The starting design is a 74-residue minibinder that rests its second and third helices against a mostly helical, positively charged patch on a bacterial OsmC family protein.

Target sequence: MTIKLERLDDAFHLRATNEQGNSVETDASPAIGGGGRGMRPMEMLLSSLGACSSIDVIDILRKMRQPLQDIKVTLNGEREKDKTPSLFTDIHIVFDLYGDLDVDKAKRAVDMSMEKYCSVAKIVEKTAKITWEANVVAG

Starting binder: GSSYSKTSRKVREAYERARRLLERNPGDSRAIDDAMAILLDAMDEAEEAGEPQDEAQRLMDELERIIEEQEQAQ

A model of the two together, with the target as the first chain:
């Protein structure tokens, strides 16, 4: 797996491109002169955690014949105070699962993703406490 | 049929191991999670190999039926 980054301005705006030509953009915070035209790197880390776990949940629910209509995920991360670098200490993830779903199956899919299948979660949990909840929302 | 391969056989063998685990541990939530993981891992391997998923899905449906019957018996 190879990712290439290139700078898009004369400051901190970067584009990361994979081997297939797909890209995402990052920038620094305004406090150090960032232009705000992309996610901050630590926001990308949370985004990758949410995306990785959501892919597992979608796949597992499909295999459980659960008619998922939509998924909305909210991640909140707390960071170390007064430290450099400032790592995540706590991350809480709320999975809102839309559809006529069995609540126990929905919870099982989320638990299996977070506990076993989500590789980003397995990496991040070495330095942060991850907690989560699954909500079934009628579609 | 035309999908008979080591990977299709692996999915069937995974189902049998998962089913036996449920039968030996009825209603145990850990056994349910382990049984589900056994079959999911085999399905993922078959999917990565590009094999048809019809039989694998049917076996997952059957495993889920067993789980539901055990949960209703509690």
């Amino acid at each position: 797996m190879t990712i290439k980054l290139e700078r898009l301005d004369d400051a901190f705006h970067l584009r990361a491109t994979n081997e297939q030509g797909n890209s995402v953009e990052t920038d620094a915070s305004p406090a150090i002169g960032g232009g705000g035209r992309g996610m901050r790197p630590m926001e990308m880390l949370l985004s990758s955690l949410g995306a990785c776990s959501s892919i597992d949940v979608i796949d597992i629910l499909r295999k459980m014949r659960q008619p998922l209509q939509d998924i909305k995920v909210t991640l909140n991360g707390e960071r170390e105070k007064d430290k450099t670098p400032s790592l995540f200490t706590d991350i809480h993830i709320v999975f809102d699962l839309y559809g006529d779903l069995d609540v126990d199956k929905a919870k099982r899919a989320v638990d299996m993703s977070m506990e076993k299948y989500c590789s980003v979660a397995k990496i991040v949990e070495k330095t942060a406490k991850i907690t989560w909840e699954a909500n079934v929302v009628a579609g | 049929g035309s999908s008979y391969s080591k990977t299709s056989r692996k999915v069937r063998e995974a189902y049998e191991r998962a089913r036996r685990l449920l039968e030996r541990n009825p209603g145990d939530s850990r056994a349910i999670d382990d049984a589900m993981a056994i079959l999911l891992d085999a399905m993922d391997e078959a999917e990565e190999a590009g094999e048809p998923q019809d039989e694998a899905q049917r076996l997952m449906d059957e495993l889920e039926r067993i789980i539901e019957e055990q949960e209703q018996a509690q």

On helix 2, binder M36 and L40 lie against target M112, while binder D41 reaches target K116 and Y117. Helix 3 offers acidic side chains to target R65, K105 and R108. All structures and binding effects here are inferred by computation, and none has been measured. Each step is made on the incumbent, the best design so far, and compared with it.

## Step 1: A shorter acid

What happens with E64D, on helix 3?

Result: The variant scores level with the incumbent and is not kept. Binder E64 touches target M64 and forms a salt bridge with target K105. Aspartate, one carbon shorter, keeps the bridge but loses the methionine contact, apparently at little cost.

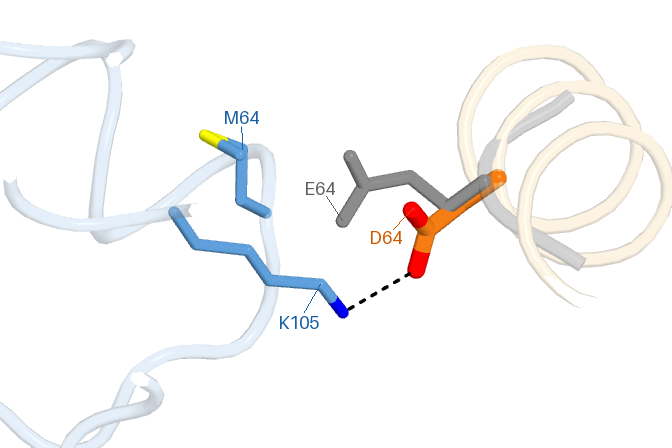
E64D beside target M64 and K105, with the old side chain gray, the new one orange and target residues blue. Dashes in these pictures mark polar contacts in a single prediction; a bond that most other predictions lack is treated as absent in the text.

## Step 2: Tryptophans for acids

How does M36K/E47W/E68Q/E71W fare?

Result: It scores far below the incumbent. No reliable placement emerges, so only the old contacts offer clues. Binder M36 lay against target M64 and M112, a greasy setting for a charged lysine, and the replaced glutamates paired with target R62, K63, K105 and R108. Any of these changes could contribute.

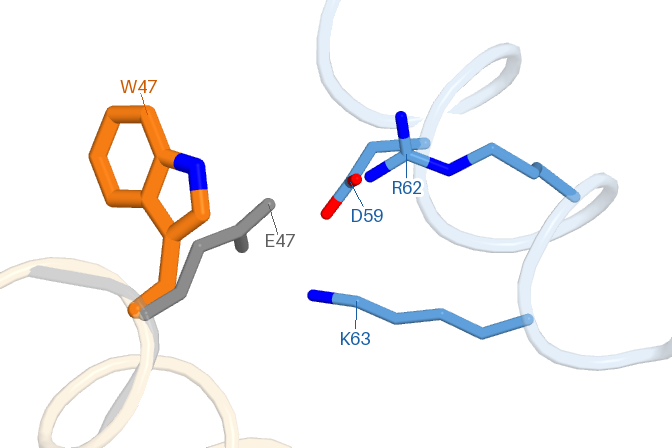
E47W laid onto the earlier design's pose, with target D59, R62 and K63.

## Step 3: A charge at position 60

What does M60E do on helix 3?

Result: The change is computed to be unfavorable. Binder M60 only grazes target K63, and the glutamate's position is uncertain. An acid near a lysine might seem attractive, and the contacts do not explain the loss.

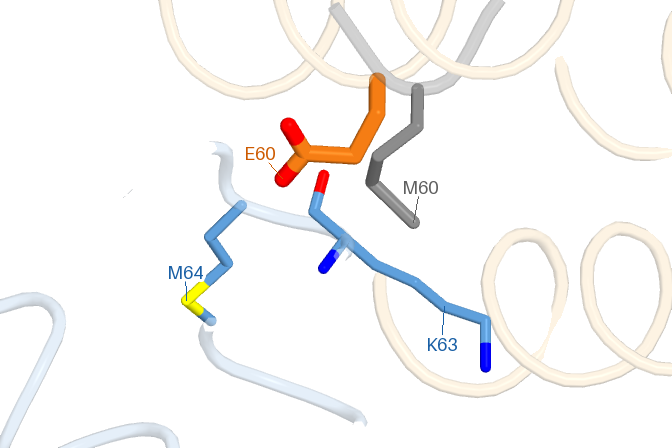
M60E near target K63 and M64.

## Step 4: Changes along both helices

Where does D33Q/D41E/M43V/E68L land?

Result: It lands below the incumbent, with no dependable bound structure. The set removes the binder charges that paired with target R108 and K105, lengthens the acid facing target K116 and Y117, and shortens the side chain resting on target K63. Their separate effects cannot be told apart here.

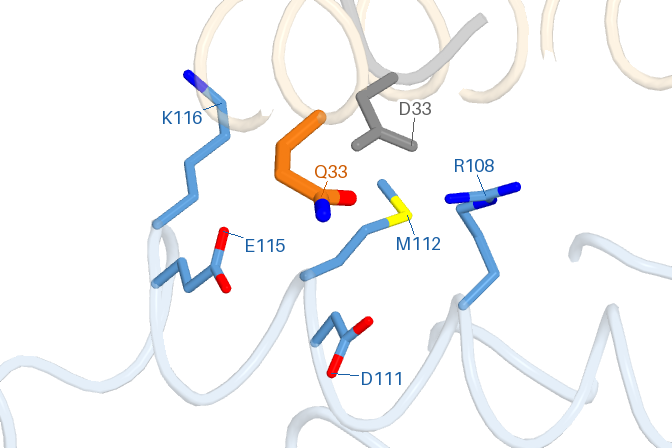
D33Q with target R108, D111, M112, E115 and K116.

## Step 5: Exchanging polar and nonpolar

What comes of I32N/M36E/D41F/M60Q?

Result: This combination is computed to be strongly unfavorable. How it would sit is unclear. Binder I32, against target R108, and binder M36, against target M64 and M112, both turn polar. Phenylalanine also cannot reproduce binder D41's salt bridge to target K116 or its hydrogen bond to target Y117, so both packing and polar pairing probably suffer.

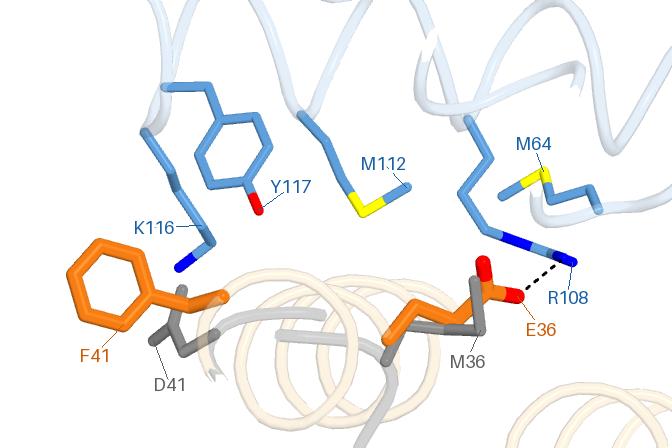
M36E and D41F with target M64, R108, M112, K116 and Y117.

## Step 6: A ring at position 60

Does M60W help or hurt?

Result: Tryptophan scores below the incumbent's methionine. The old side chain merely brushes target K63, and the new one cannot be placed with confidence. Since both an acid and a large ring lose here, binder M60 may support the binder's own structure, though the contacts do not establish this.

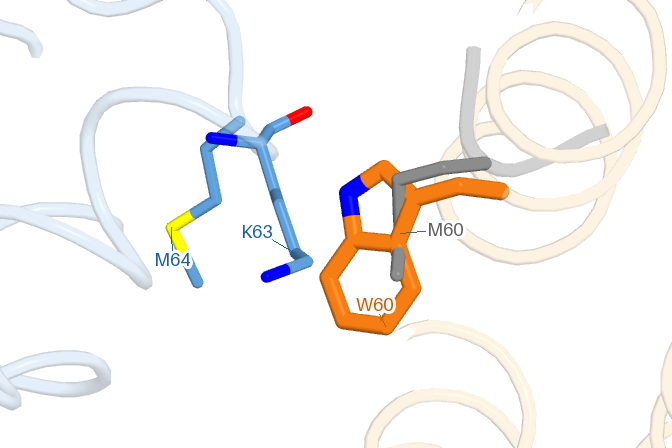
M60W near target K63 and M64.

## Step 7: An amide at position 44

What is the effect of D44N, on helix 2?

Result: It is computed to be favorable, and the variant becomes the incumbent. Binder D44 formed a salt bridge with target K63 but also sat near the negative charge of target D59. Asparagine is similar in size, neutral, and hydrogen bonds to that lysine. Relief from repulsion plausibly outweighs the lost bridge.

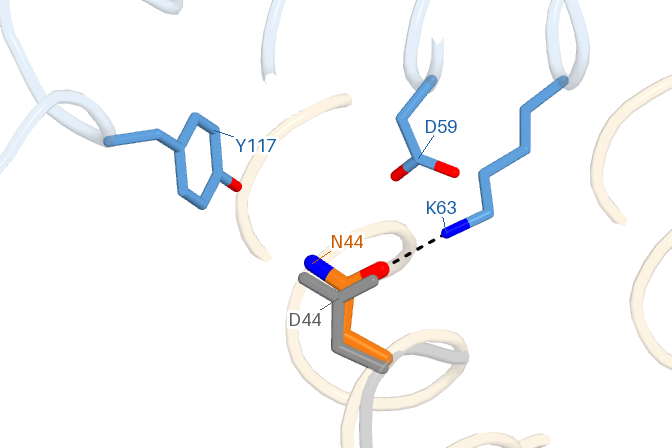
D44N with target D59, K63 and Y117.

## Step 8: Branching at position 43

How does the neighboring change M43L compare?

Result: The variant scores below the incumbent. Binder M43 leans on target K63, whereas leucine finds no lasting contact with the target. Lysine has a hydrocarbon stem, which the longer, more flexible methionine seems better able to reach.

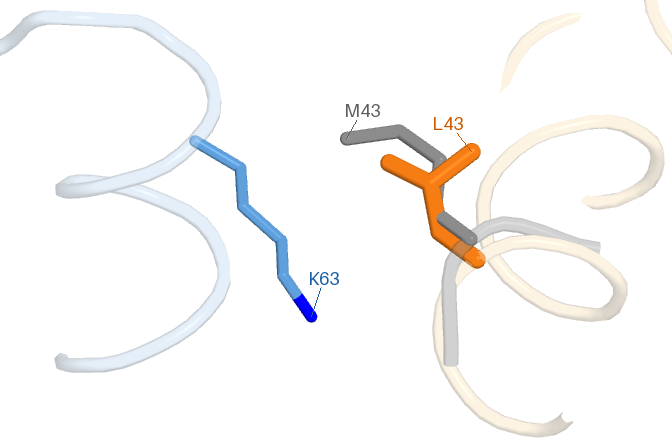
M43L beside target K63.

## Step 9: Reversing a charge

What follows from E64R?

Result: The reversal is computed to be unfavorable. Arginine still touches target M64 and also meets target R65, but the salt bridge to target K105 is gone. A positive charge now sits near both of those basic residues, making repulsion the likely cause.

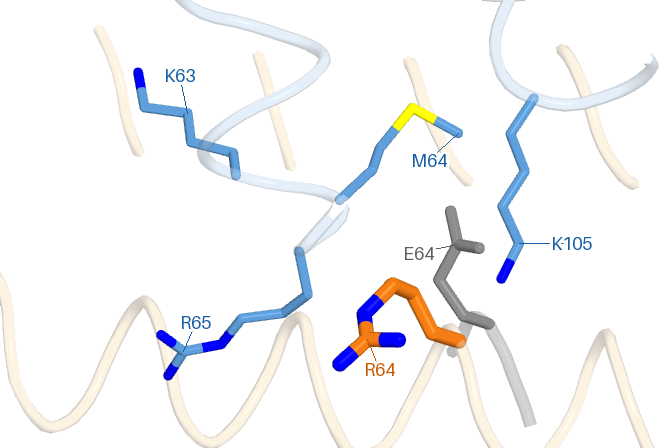
E64R among target K63, M64, R65 and K105.

## Step 10: Around target K63 and R65

How does the binder respond to M43F/E47R/Q57S/D61N?

Result: It falls far below the incumbent, and its placement is unresolved. Binder E47 paired with target R62 and K63, which an arginine would be expected to repel. Serine may be too short for binder Q57's hydrogen bond to the target K63 backbone, and asparagine lacks the charge that tied binder D61 to target R65. A rigid ring also replaces binder M43, and no single change can be blamed.

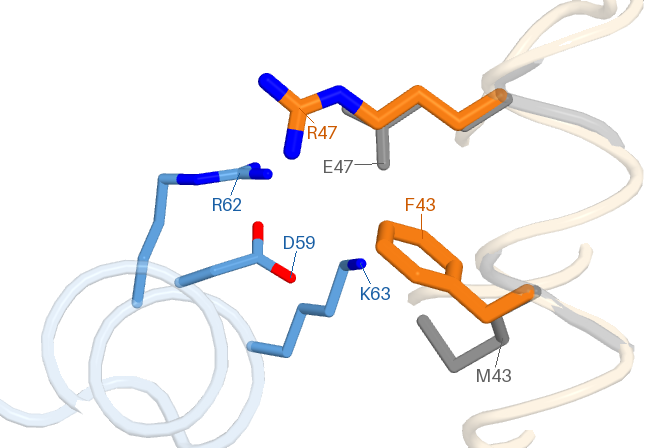
E47R and M43F laid onto the earlier design's pose, with target D59, R62 and K63.

## Step 11: Redistributing charge

What about D41N/N44K/D61E/E68M?

Result: The set is computed to be unfavorable. Binder N41 keeps the hydrogen bond to target Y117 but loses the bridge to target K116. Binder K44 hardly reaches target K63, and binder M68 trades the bridge to target K105 for a glancing touch on target D102. Binder E61 stays paired with target R65.

Elsewhere, binder I32 and D33 let go of target R108, and binder Q57 loses its bond to the target backbone. Binder D34, M36 and D54 gain contacts with target K116, R108 and R65, respectively, but these apparently do not compensate.

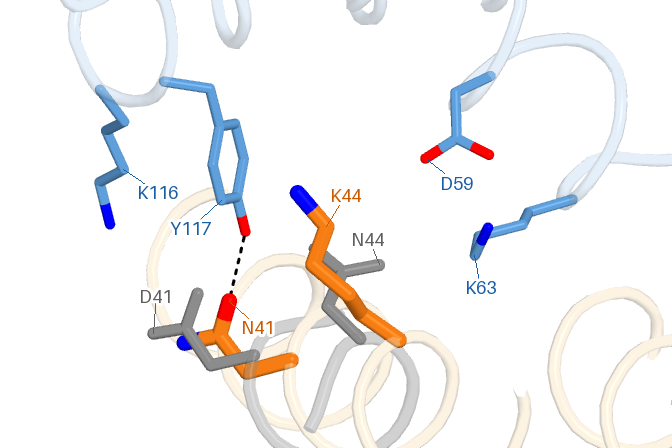
D41N and N44K with target D59, K63, K116 and Y117.

## Step 12: Methionine at position 64

Where does E64M place the design?

Result: It scores above the incumbent and is carried forward alongside D44N. The binder's new methionine gives up the salt bridge and nestles against both target M64 and target K105, while binder M36 gains contact with target R108. Taken with the aspartate and arginine variants, this suggests a site that accepts an acid, resists a positive charge and prefers nonpolar packing.

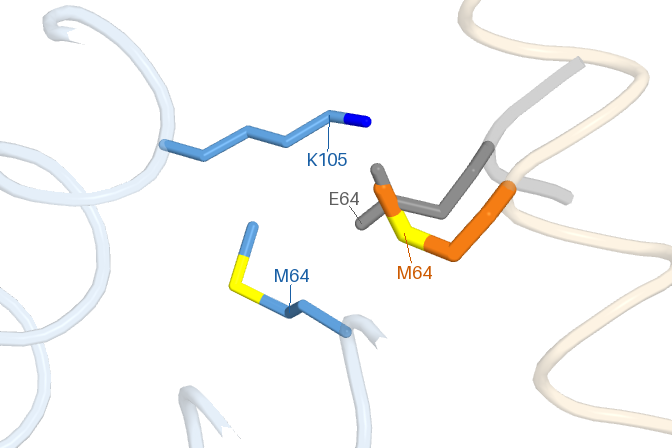
Binder change E64M with target M64 and K105.

## Step 13: More bulk at position 37

What does A37I bring to helix 2?

Result: The change is computed to be roughly neutral, so the incumbent stays. Binder A37 makes a backbone hydrogen bond with target Y117, whereas isoleucine rests against target K116. One interaction seems to replace another of similar worth.

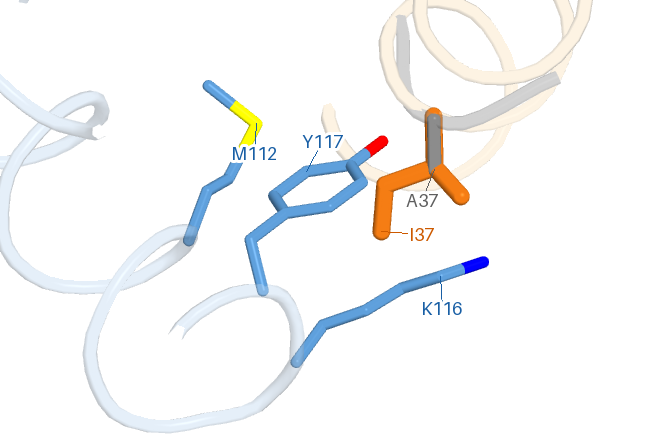
A37I with target M112, K116 and Y117.

## Step 14: An amide at position 33

How does D33Q do on its own?

Result: It is computed to be favorable and joins the incumbent. Binder D33 formed a salt bridge with target R108. The longer, neutral glutamine instead lies against target M112 and hydrogen bonds to target E115, which an acid would tend to repel. Binder D61 also gains packing against target R65.

The old bridge may be dispensable because binder E71 still pairs with target R108. This change was part of the losing set in step 4, on an earlier incumbent, so a group's outcome need not apply to each member.

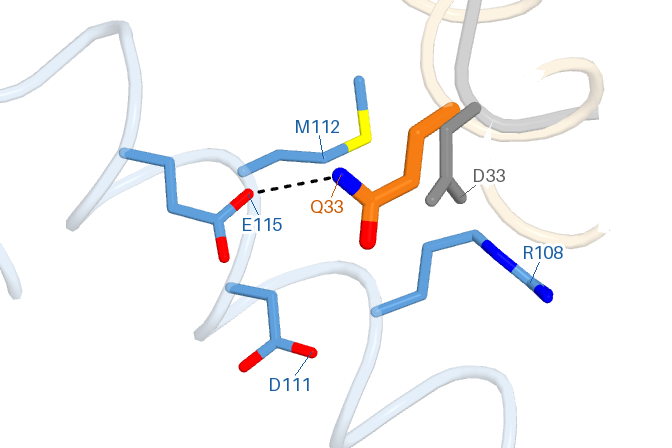
D33Q with target R108, D111, M112 and E115.

## Step 15: Leucine at position 57

Is Q57L, on helix 3, a gain or a loss?

Result: Leucine scores below glutamine. It contacts target K63 and R65, but its side chain cannot make binder Q57's hydrogen bond to the target K63 backbone. Binder L40 also loses target M112, and binder D41 loses its bridge to target K116, suggesting that the hydrogen bond helps align the wider interface.

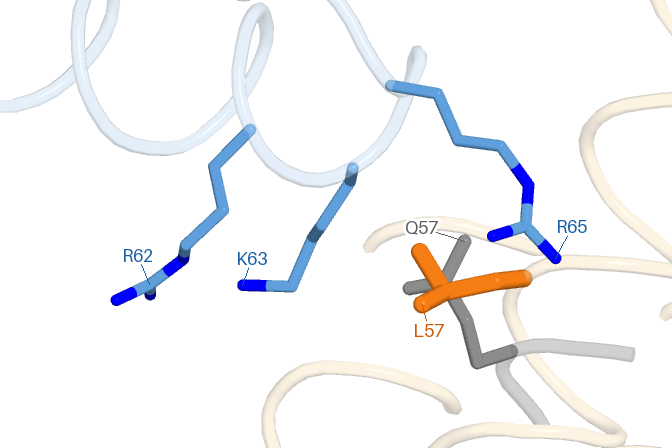
Q57L with target R62, K63 and R65.

## Step 16: Changes on helices 1 and 2

What does K6E/D34E/M36L/A37I produce?

Result: The variant scores above the incumbent and replaces it. Binder L36 keeps target R108 and M112 while releasing target M64. Binder I37 loses alanine's backbone bond to target Y117 but now touches target M112 as well as K116, and binder S29 gains a backbone hydrogen bond with target R108.

Binder positions 6 and 34 make no sustained target contact before or after, although K6E makes the binder more negative, which may suit this basic patch. A closer fit around target M112 is also plausible, but A37I alone was neutral earlier, and the credit belongs to the set.

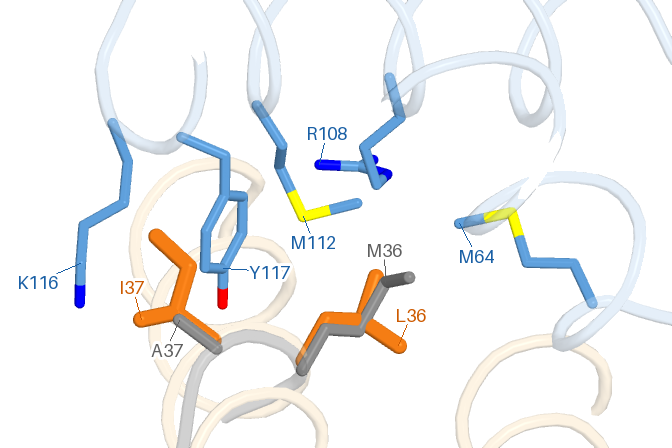
M36L and A37I with target M64, R108, M112, K116 and Y117.

## The resulting design

The best design overall carries K6E/D33Q/D34E/M36L/A37I/D44N/E64M. It scores far above the start, and its interface is predicted with confidence.

Final binder: GSSYSETSRKVREAYERARRLLERNPGDSRAIQEALIILLDAMNEAEEAGEPQDEAQRLMDELMRIIEEQEQAQ

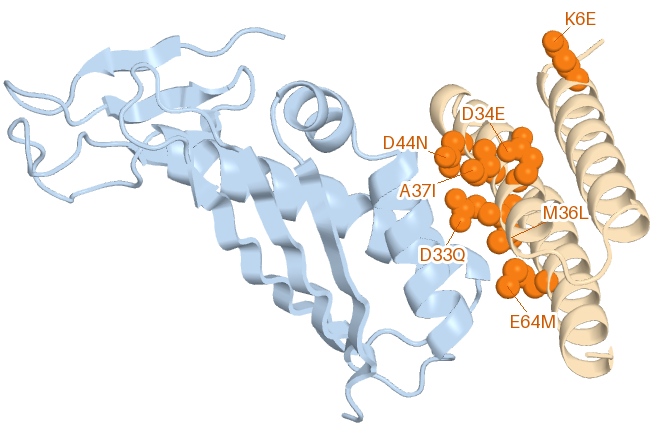
The whole final complex, with the target pale blue, the binder pale orange and side chains that differ from the start as orange spheres.

## What does this target want from a binder?

The predictions favor a nonpolar center on helix 2, with binder L36, I37 and L40 gathered around target M112. They also favor packing against the target's long basic side chains: binder I32 on target R108, and flexible methionines at binder positions 43 and 64 on target K63 and K105.

Around this center, the favored design keeps binder acids D41, E47, D61, E68 and E71 opposite target lysines and arginines, although these positions were changed only in groups. Amides do better than aspartates at binder positions 33 and 44, near target E115 and D59, and glutamine at binder position 57 supplies a hydrogen bond to the target backbone.

The predictions disfavor arginine at binder position 64, leucine at 43 or 57, and glutamate or tryptophan at 60. Combinations that put a charge at binder position 36 or strip several paired acids at once are also expected to weaken binding.